Student: How does a binder grip a patch where a few greasy side chains lie among lysines and acidic residues that are comfortable in water? That is the problem posed by this largely helical site on an Hpt domain-containing protein from Bdellovibrio sp.

The target sequence is: MSEKIDIPLDARLKYVERRKQDLADCRTAISKLDFKCLERVGHQIKGNATTFGFDELSTIAIEMENQALKKDVEKLKTTLKKFETYLARLK

The starting nanobody is: QVQLVESGGGLVQPRGSLRLSCAASGFTLSNYNGSWYRQAPGKEREMVSTISSNGGKINYSDSVKGRFTISRDNAKNTVYLHMNSLKPEDTAVYYCNAFNDYNLPWGQGTQVTVSS

The two are predicted to dock like this:
């Protein structure tokens, strides 16, 4: 199921709003050195983003999960900026 | 001016020890988590250790766990890295960083060279 799925607009908008909350949660997790939270969020988004047609977000989530496993704060901050920038481009 | 200055590097024999210091000026380090990174020639900068602002949570990369100890002295506005059982593969420029919601600029770092 790699094709774009026809998702109702309201479900797409709710999905995107949820990811903005995830971004905020991840920033808090970095400040608290809570790498398990970052790993969990990355893993979850990796699993669902392609279903909603957000393949780039899935790639960002894979990076985040791997960097959380390595506890690399600098790379995590860079990846969260990619996450933020991607979300800002969505309608 | 906000600045982090690393010091304490040098040339050391294998199985030797060094203590690195990271002195903050222009801001209060106790409001920040601390970190050490290192970069060997031709390699990407890699995480070595992190320490929370109050010292209560500490992490190490797998490559240094058990050999290096991160600590902080908030009264002296300084973060330390005690490096024991040094190996040639620890040869790198070591950088400290401090973070919360801000990214601080990297300093020049301090060279650690472990002879083979």
């Amino acid at each position: 199921m790699s094709e774009k799925i026809d998702i109702p607009l309201d479900a797409r908008l709710k999905y995107v709003e949820r990811r903005k909350q995830d971004l905020a949660d991840c920033r808090t997790a970095i400040s608290k050195l809570d790498f398990k939270c970052l790993e969990r969020v990355g893993h979850q988004i990796k699993g669902n983003a392609t279903t909603f047609g957000f393949d780039e977000l899935s790639t960002i989530a894979i990076e985040m999960e791997n960097q959380a496993l390595k506890k690399d704060v600098e790379k995590l901050k860079t990846t969260l900026k990619k996450f933020e920038t991607y979300l800002a481009r969505l309608k | 001016q906000v600045q982090l200055v690393e010091s304490g590097g040098g040339l050391v024999q294998p199985r030797g020890s060094l203590r690195l210091s990271c002195a903050a000026s222009g801001f209060t380090l106790s409001n920040y988590n601390g970190s050490w990174y290192r970069q060997a020639p031709g390699k990407e900068r890699e995480m070595v250790s992190t320490i929370s602002s109050n010292g209560g949570k500490i992490n190490y990369s797998d490559s240094v766990k058990g050999r290096f100890t991160i600590s902080r002295d908030n009264a002296k506005n300084t973060v330390y890295l005690h490096m024991n059982s040094l190996k040639p593969e620890d040869t790198a420029v070591y950088y400290c960083n401090a973070f919360n919601d801000y990214n601080l600029p990297w300093g020049q770092g301090t060279q650690v060279t472990v002879s083979s």

Tutor: It has to cover nonpolar surface without leaving buried charges unpaired. All structures and outcomes here are computed predictions, and none has been checked by experiment. Residues are numbered sequentially along each chain, not by an antibody scheme.

Student: The first round makes N59F, in the binder's CDR2. What happens?

Tutor: It is predicted to stabilize the complex and becomes the running best. N59 lies against target F35 and K71 and hydrogen-bonds to that lysine. Phenylalanine gives up the bond but keeps both neighbors and reaches target L33, which binder T50 now also contacts. Covering this nonpolar patch seems worth more than the polar bond.

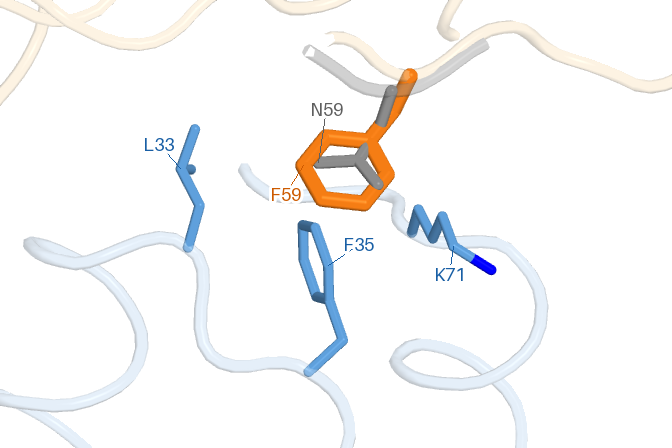
N59F beside target L33, F35 and K71, with the old side chain gray, the new one orange and target residues blue. Dashes in these pictures mark polar contacts in a single prediction; the description keeps to bonds found in a majority of the models.

Student: What about T50S/S52G, also in CDR2?

Tutor: The pair is predicted to destabilize the complex and is dropped. Beforehand, T50 rests on target L33 and S52 grazes it. The variant cannot be placed reliably, so its contacts are unknown. Trimming both side chains may uncover the leucine or loosen the loop.

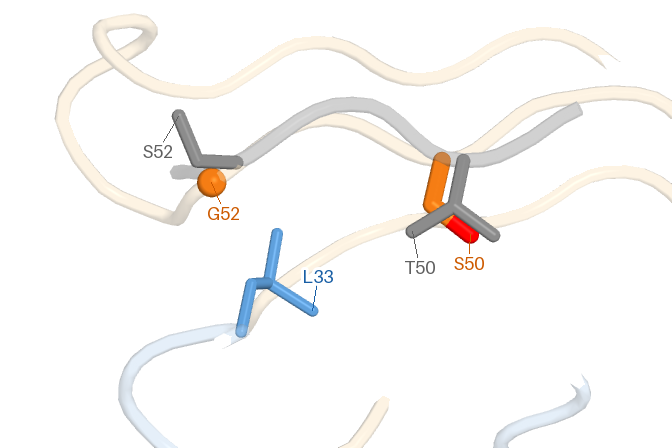
T50S/S52G near target L33.

Student: And T50I alone?

Tutor: This change is predicted to stabilize the complex, so it joins the running best. Isoleucine contacts target L33 as threonine does, while binder M47 loses touch with target D72. With no new partner, the likely benefit is a larger, wholly nonpolar side chain beside the leucine.

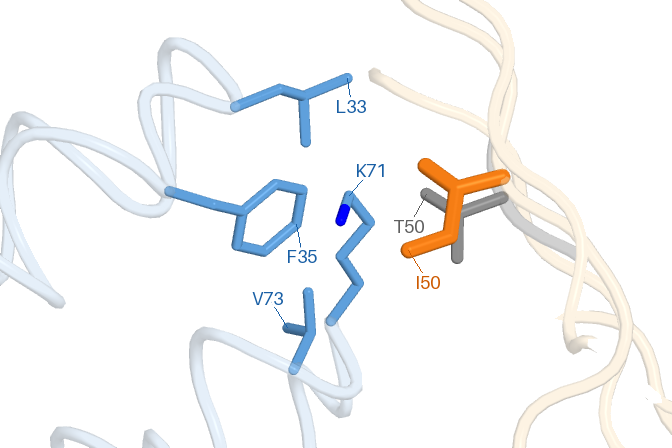
T50I with target L33, F35, K71 and V73.

Student: Moving to CDR3, what does F99R do?

Tutor: It is predicted to destabilize the complex severely, and F99 stays. The ring sits against target I30, L33 and V73, whereas the arginine variant has no dependable docked arrangement. Presumably a charge is costly to bury among those hydrocarbon side chains.

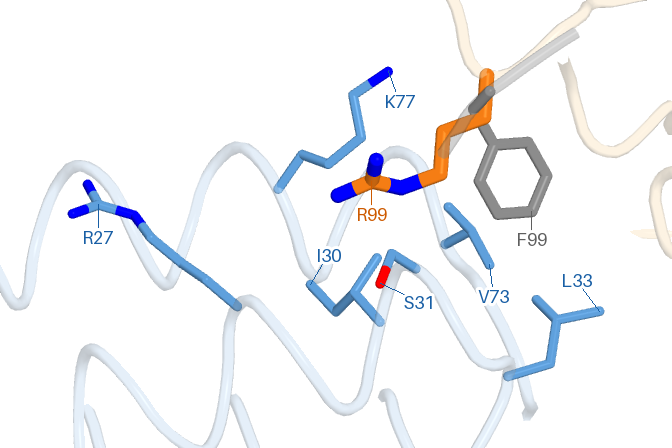
F99R with target residues including I30, L33 and V73.

Student: How does its neighbor fare with N100W?

Tutor: Strong destabilization is predicted here too, so N100 is retained. The asparagine only brushes target S31, and with tryptophan the binder's placement becomes uncertain. The big ring may not fit or may distort CDR3, but the contacts cannot say which.

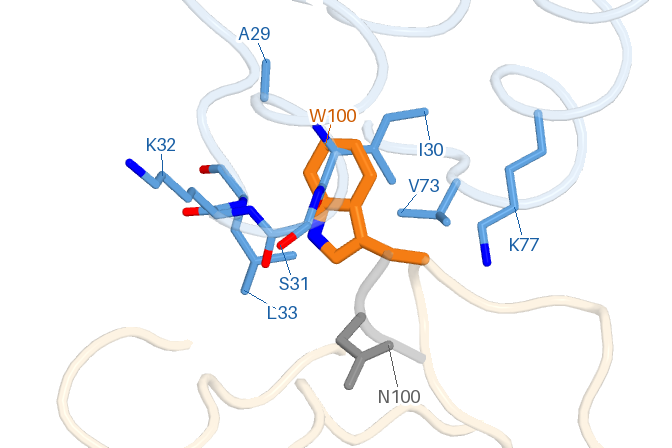
N100W laid onto the earlier design's pose, near target S31, L33 and K77.

Student: What comes of I50Y/N97K?

Tutor: Together they are predicted to destabilize the complex, and neither is kept. Tyrosine trades isoleucine's contact with target L33 for F35, K71 and V73, hydrogen-bonding to the backbones of the latter two. In CDR3, position 97 only skims target E74 either way. Binder K57 also leaves target L33, and binder Y37 loses its bond to the E74 backbone. These losses may outweigh the new bonds, though the two changes cannot be judged separately.

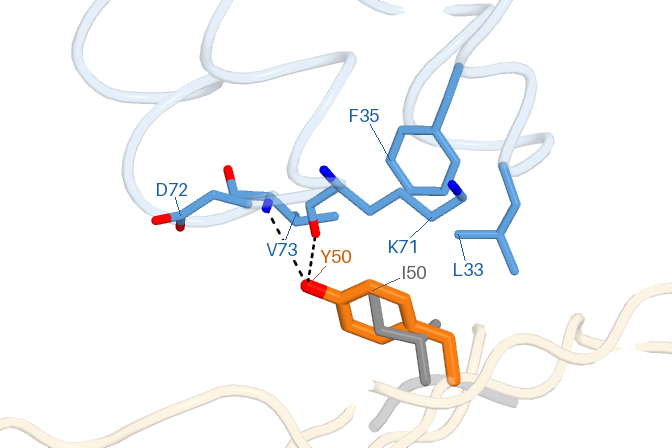
I50Y among target L33, F35, K71 and V73.

Student: And N103S, in CDR3?

Tutor: Predicted stability is about the same, so the running best stands. N103 leans on target K77 and hydrogen-bonds to it. Serine bonds to both K77 and target E74, and binder N97 gains a bond to E74 too. Such bonds may add little because they replace bonds to water.

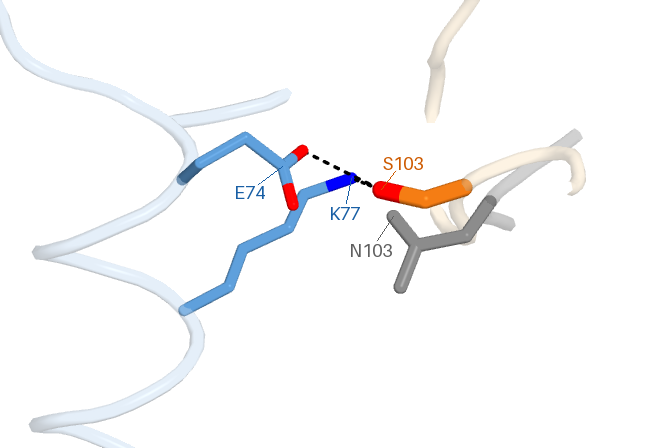
N103S with target E74 and K77.

Student: What about N97I/L104M, in the same loop?

Tutor: This pair is predicted to stabilize the complex, and both are carried forward. L104 has no lasting target contact, but methionine lies along target V73, E74 and K77. Position 97 loses its faint touch on E74. Elsewhere, binder R45 gains a backbone hydrogen bond to target K75, and binder N103 loses its bond to K77. Flexible methionine plausibly suits the valine and the carbon stems of the charged residues, although I97 could help by shaping the loop.

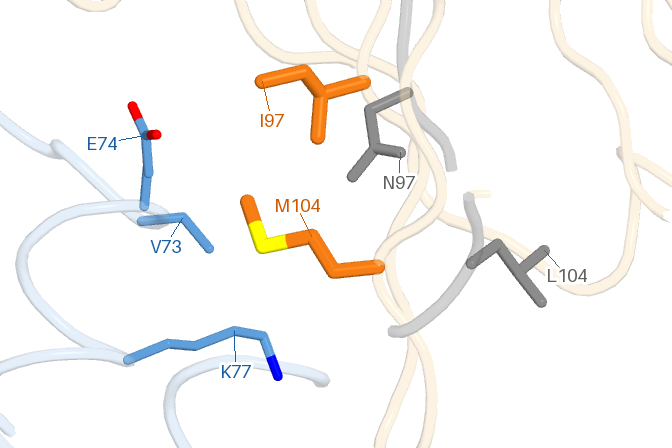
N97I/L104M beside target V73, E74 and K77.

Student: Back in CDR2, how does I50V/S52L turn out?

Tutor: It is predicted to destabilize the complex greatly and is discarded. In the running best, I50 now touches target L33, F35 and K71, with S52 at the fringe of L33. No trustworthy pose emerges for the variant. Valine may cover too little, or leucine may crowd the loop.

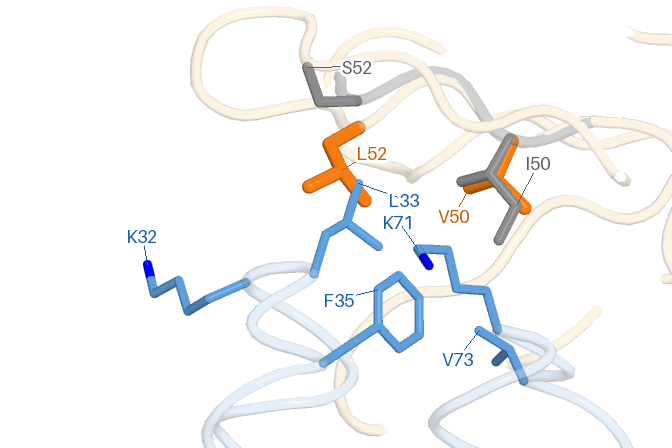
I50V/S52L laid onto the earlier design's pose, near target L33, F35 and K71.

Student: F99Y adds just a hydroxyl. What is its effect?

Tutor: The change is predicted to destabilize the complex, so phenylalanine remains. Tyrosine keeps the contacts with target L33 and V73 and adds K77, so lost contacts do not explain it. Perhaps the hydroxyl sheds water without finding a partner.

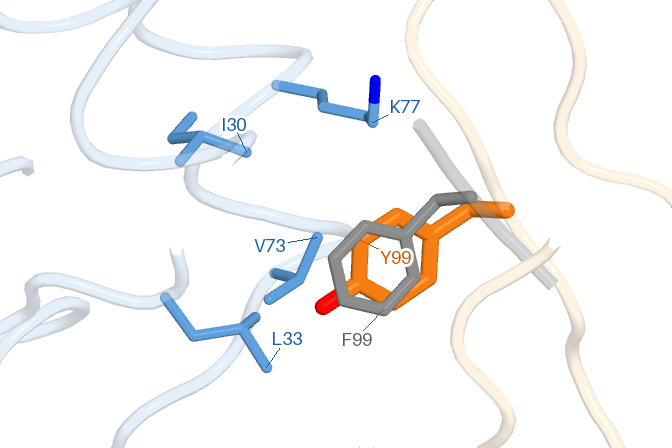
F99Y with target I30, L33, V73 and K77.

Student: And M104R?

Tutor: Arginine is predicted to destabilize the complex, leaving M104 in place. It forms a salt bridge with target E74, but loses methionine's contact with V73 and brings a positive charge near target K77. Binder R45 meanwhile loses its own salt bridge to E74 and its bond to target K75. The new charge pair appears merely to displace an existing one.

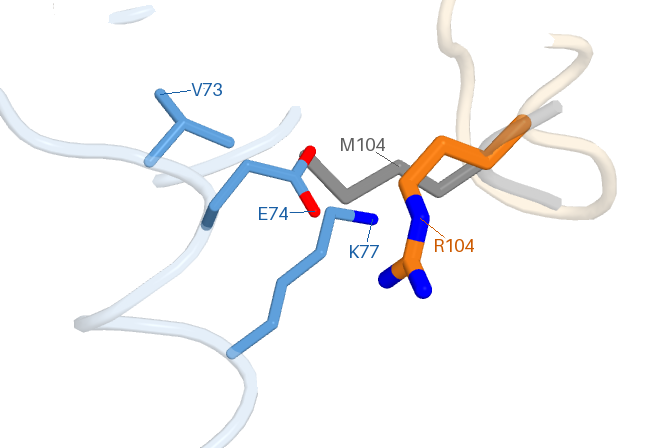
M104R beside target V73, E74 and K77.

Student: What does I50W/S52L give?

Tutor: A large predicted destabilization, so the running best is unchanged. I50 covers target L33, F35 and K71, and S52 grazes L33, but the variant is too uncertainly placed for comparison. Both rounds containing S52L fare very poorly, which casts suspicion on leucine, though it is not tested alone.

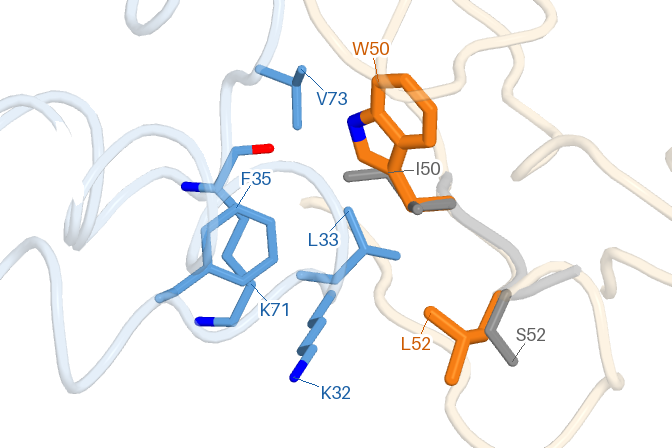
I50W/S52L with target residues including L33, F35 and K71.

Student: How about three changes, F59N/N100D/M104L?

Tutor: The trio is predicted to destabilize the complex sharply and is set aside. Position 59 loses target L33 and F35, keeping only K71, and position 104 lets go of target V73, E74 and K77. D100 preserves the backbone bond that N100 makes to K77. Binder N103 gains hydrogen bonds, while binder R45 loses its links. Undoing both nonpolar contacts is a plausible cause, but the aspartate may contribute.

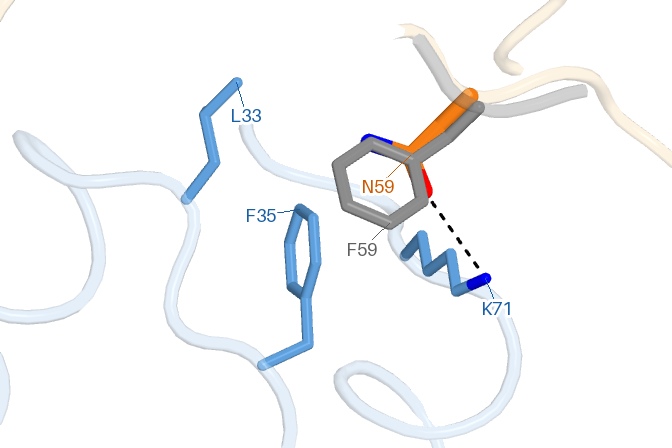
F59N beside target L33, F35 and K71.

Student: And S52V/Y102T/N103S?

Tutor: This combination is predicted to stabilize the complex and becomes the running best. The contacts do not explain why. Position 52 still only grazes target L33, and CDR3 positions 102 and 103 have no persistent target contact before or after. Binder N33 and I50 even lose their contacts with that leucine, and N33 its bond to the target S31 backbone. Loop shape might matter, but no single change can take the credit.

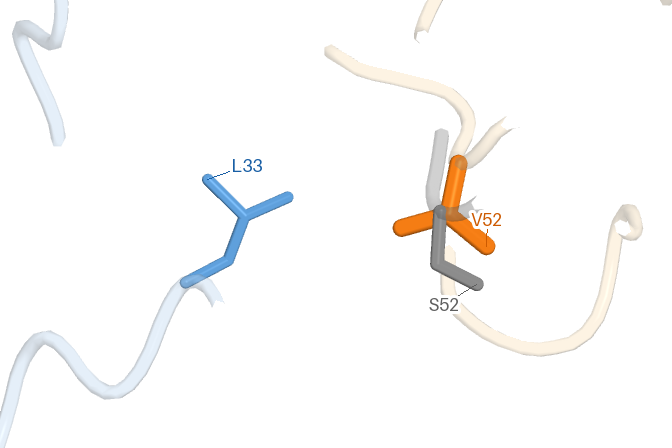
S52V near target L33.

Student: What follows from F59H/F99Y/N100D?

Tutor: These changes are predicted to destabilize the complex heavily, and none is adopted. Histidine keeps phenylalanine's neighbors, target L33, F35 and K71, but is more polar. Y99 holds target V73 and loses L33, while D100 loses the backbone bond to target K77. Binder M104 also slips off V73. Added polarity around the nonpolar patch may be the shared problem.

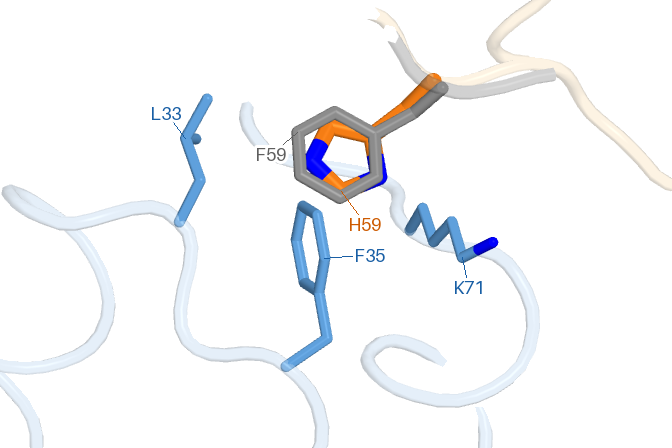
F59H with target L33, F35 and K71.

Student: What about V52S/D101E?

Tutor: It leaves predicted stability essentially unchanged, and the running best is kept. Serine skims target L33 as valine does. In CDR3, D101 hydrogen-bonds to target S31, whereas the longer glutamate bonds to target T28 and rests on R27. Binder N33 and I50 regain their contacts with target L33 without evident benefit.

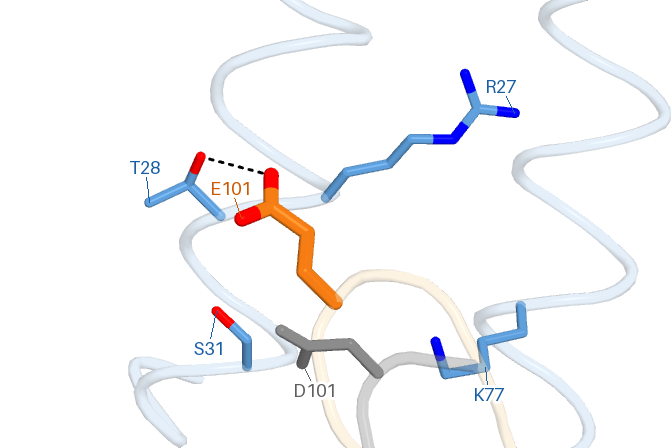
D101E near target R27, T28 and S31.

Student: Which design comes out best overall?

Tutor: The one carrying T50I/S52V/N59F/N97I/Y102T/N103S/L104M. It is predicted to form a far more stable complex than the starting nanobody, with moderate confidence in the modelled interface.

Its sequence is: QVQLVESGGGLVQPRGSLRLSCAASGFTLSNYNGSWYRQAPGKEREMVSIIVSNGGKIFYSDSVKGRFTISRDNAKNTVYLHMNSLKPEDTAVYYCIAFNDTSMPWGQGTQVTVSS

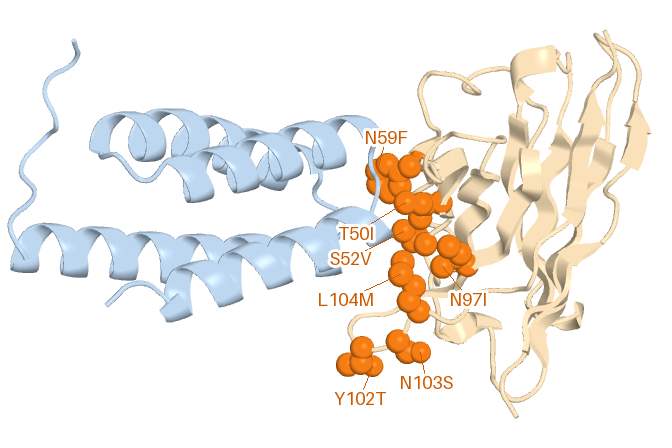
The whole final complex, with the target pale blue, the binder pale orange and side chains that differ from the start as orange spheres.

Student: So what does this target want from a binder?

Tutor: The predictions favor nonpolar cover for target L33, F35 and V73. That means phenylalanine at binder positions 59 and 99, and probably methionine at 104, lying across target V73 and E74. Isoleucine is preferred to threonine at binder position 50, although its contacts vary between designs.

Polar links surround that core. Framework Y37 bonds to target D72 and the V73 and E74 backbone, and framework R45 pairs with E74, though neither position is varied. Binder N100 reaches target K77 through a backbone bond, and binder D101 bonds to target S31.

The predictions argue against arginine or tyrosine at binder position 99, tryptophan at 100, arginine at 104 and, less certainly, leucine at 52 or large rings at 50. They give little reason to add hydrogen bonds or salt bridges, especially at the expense of existing nonpolar contact.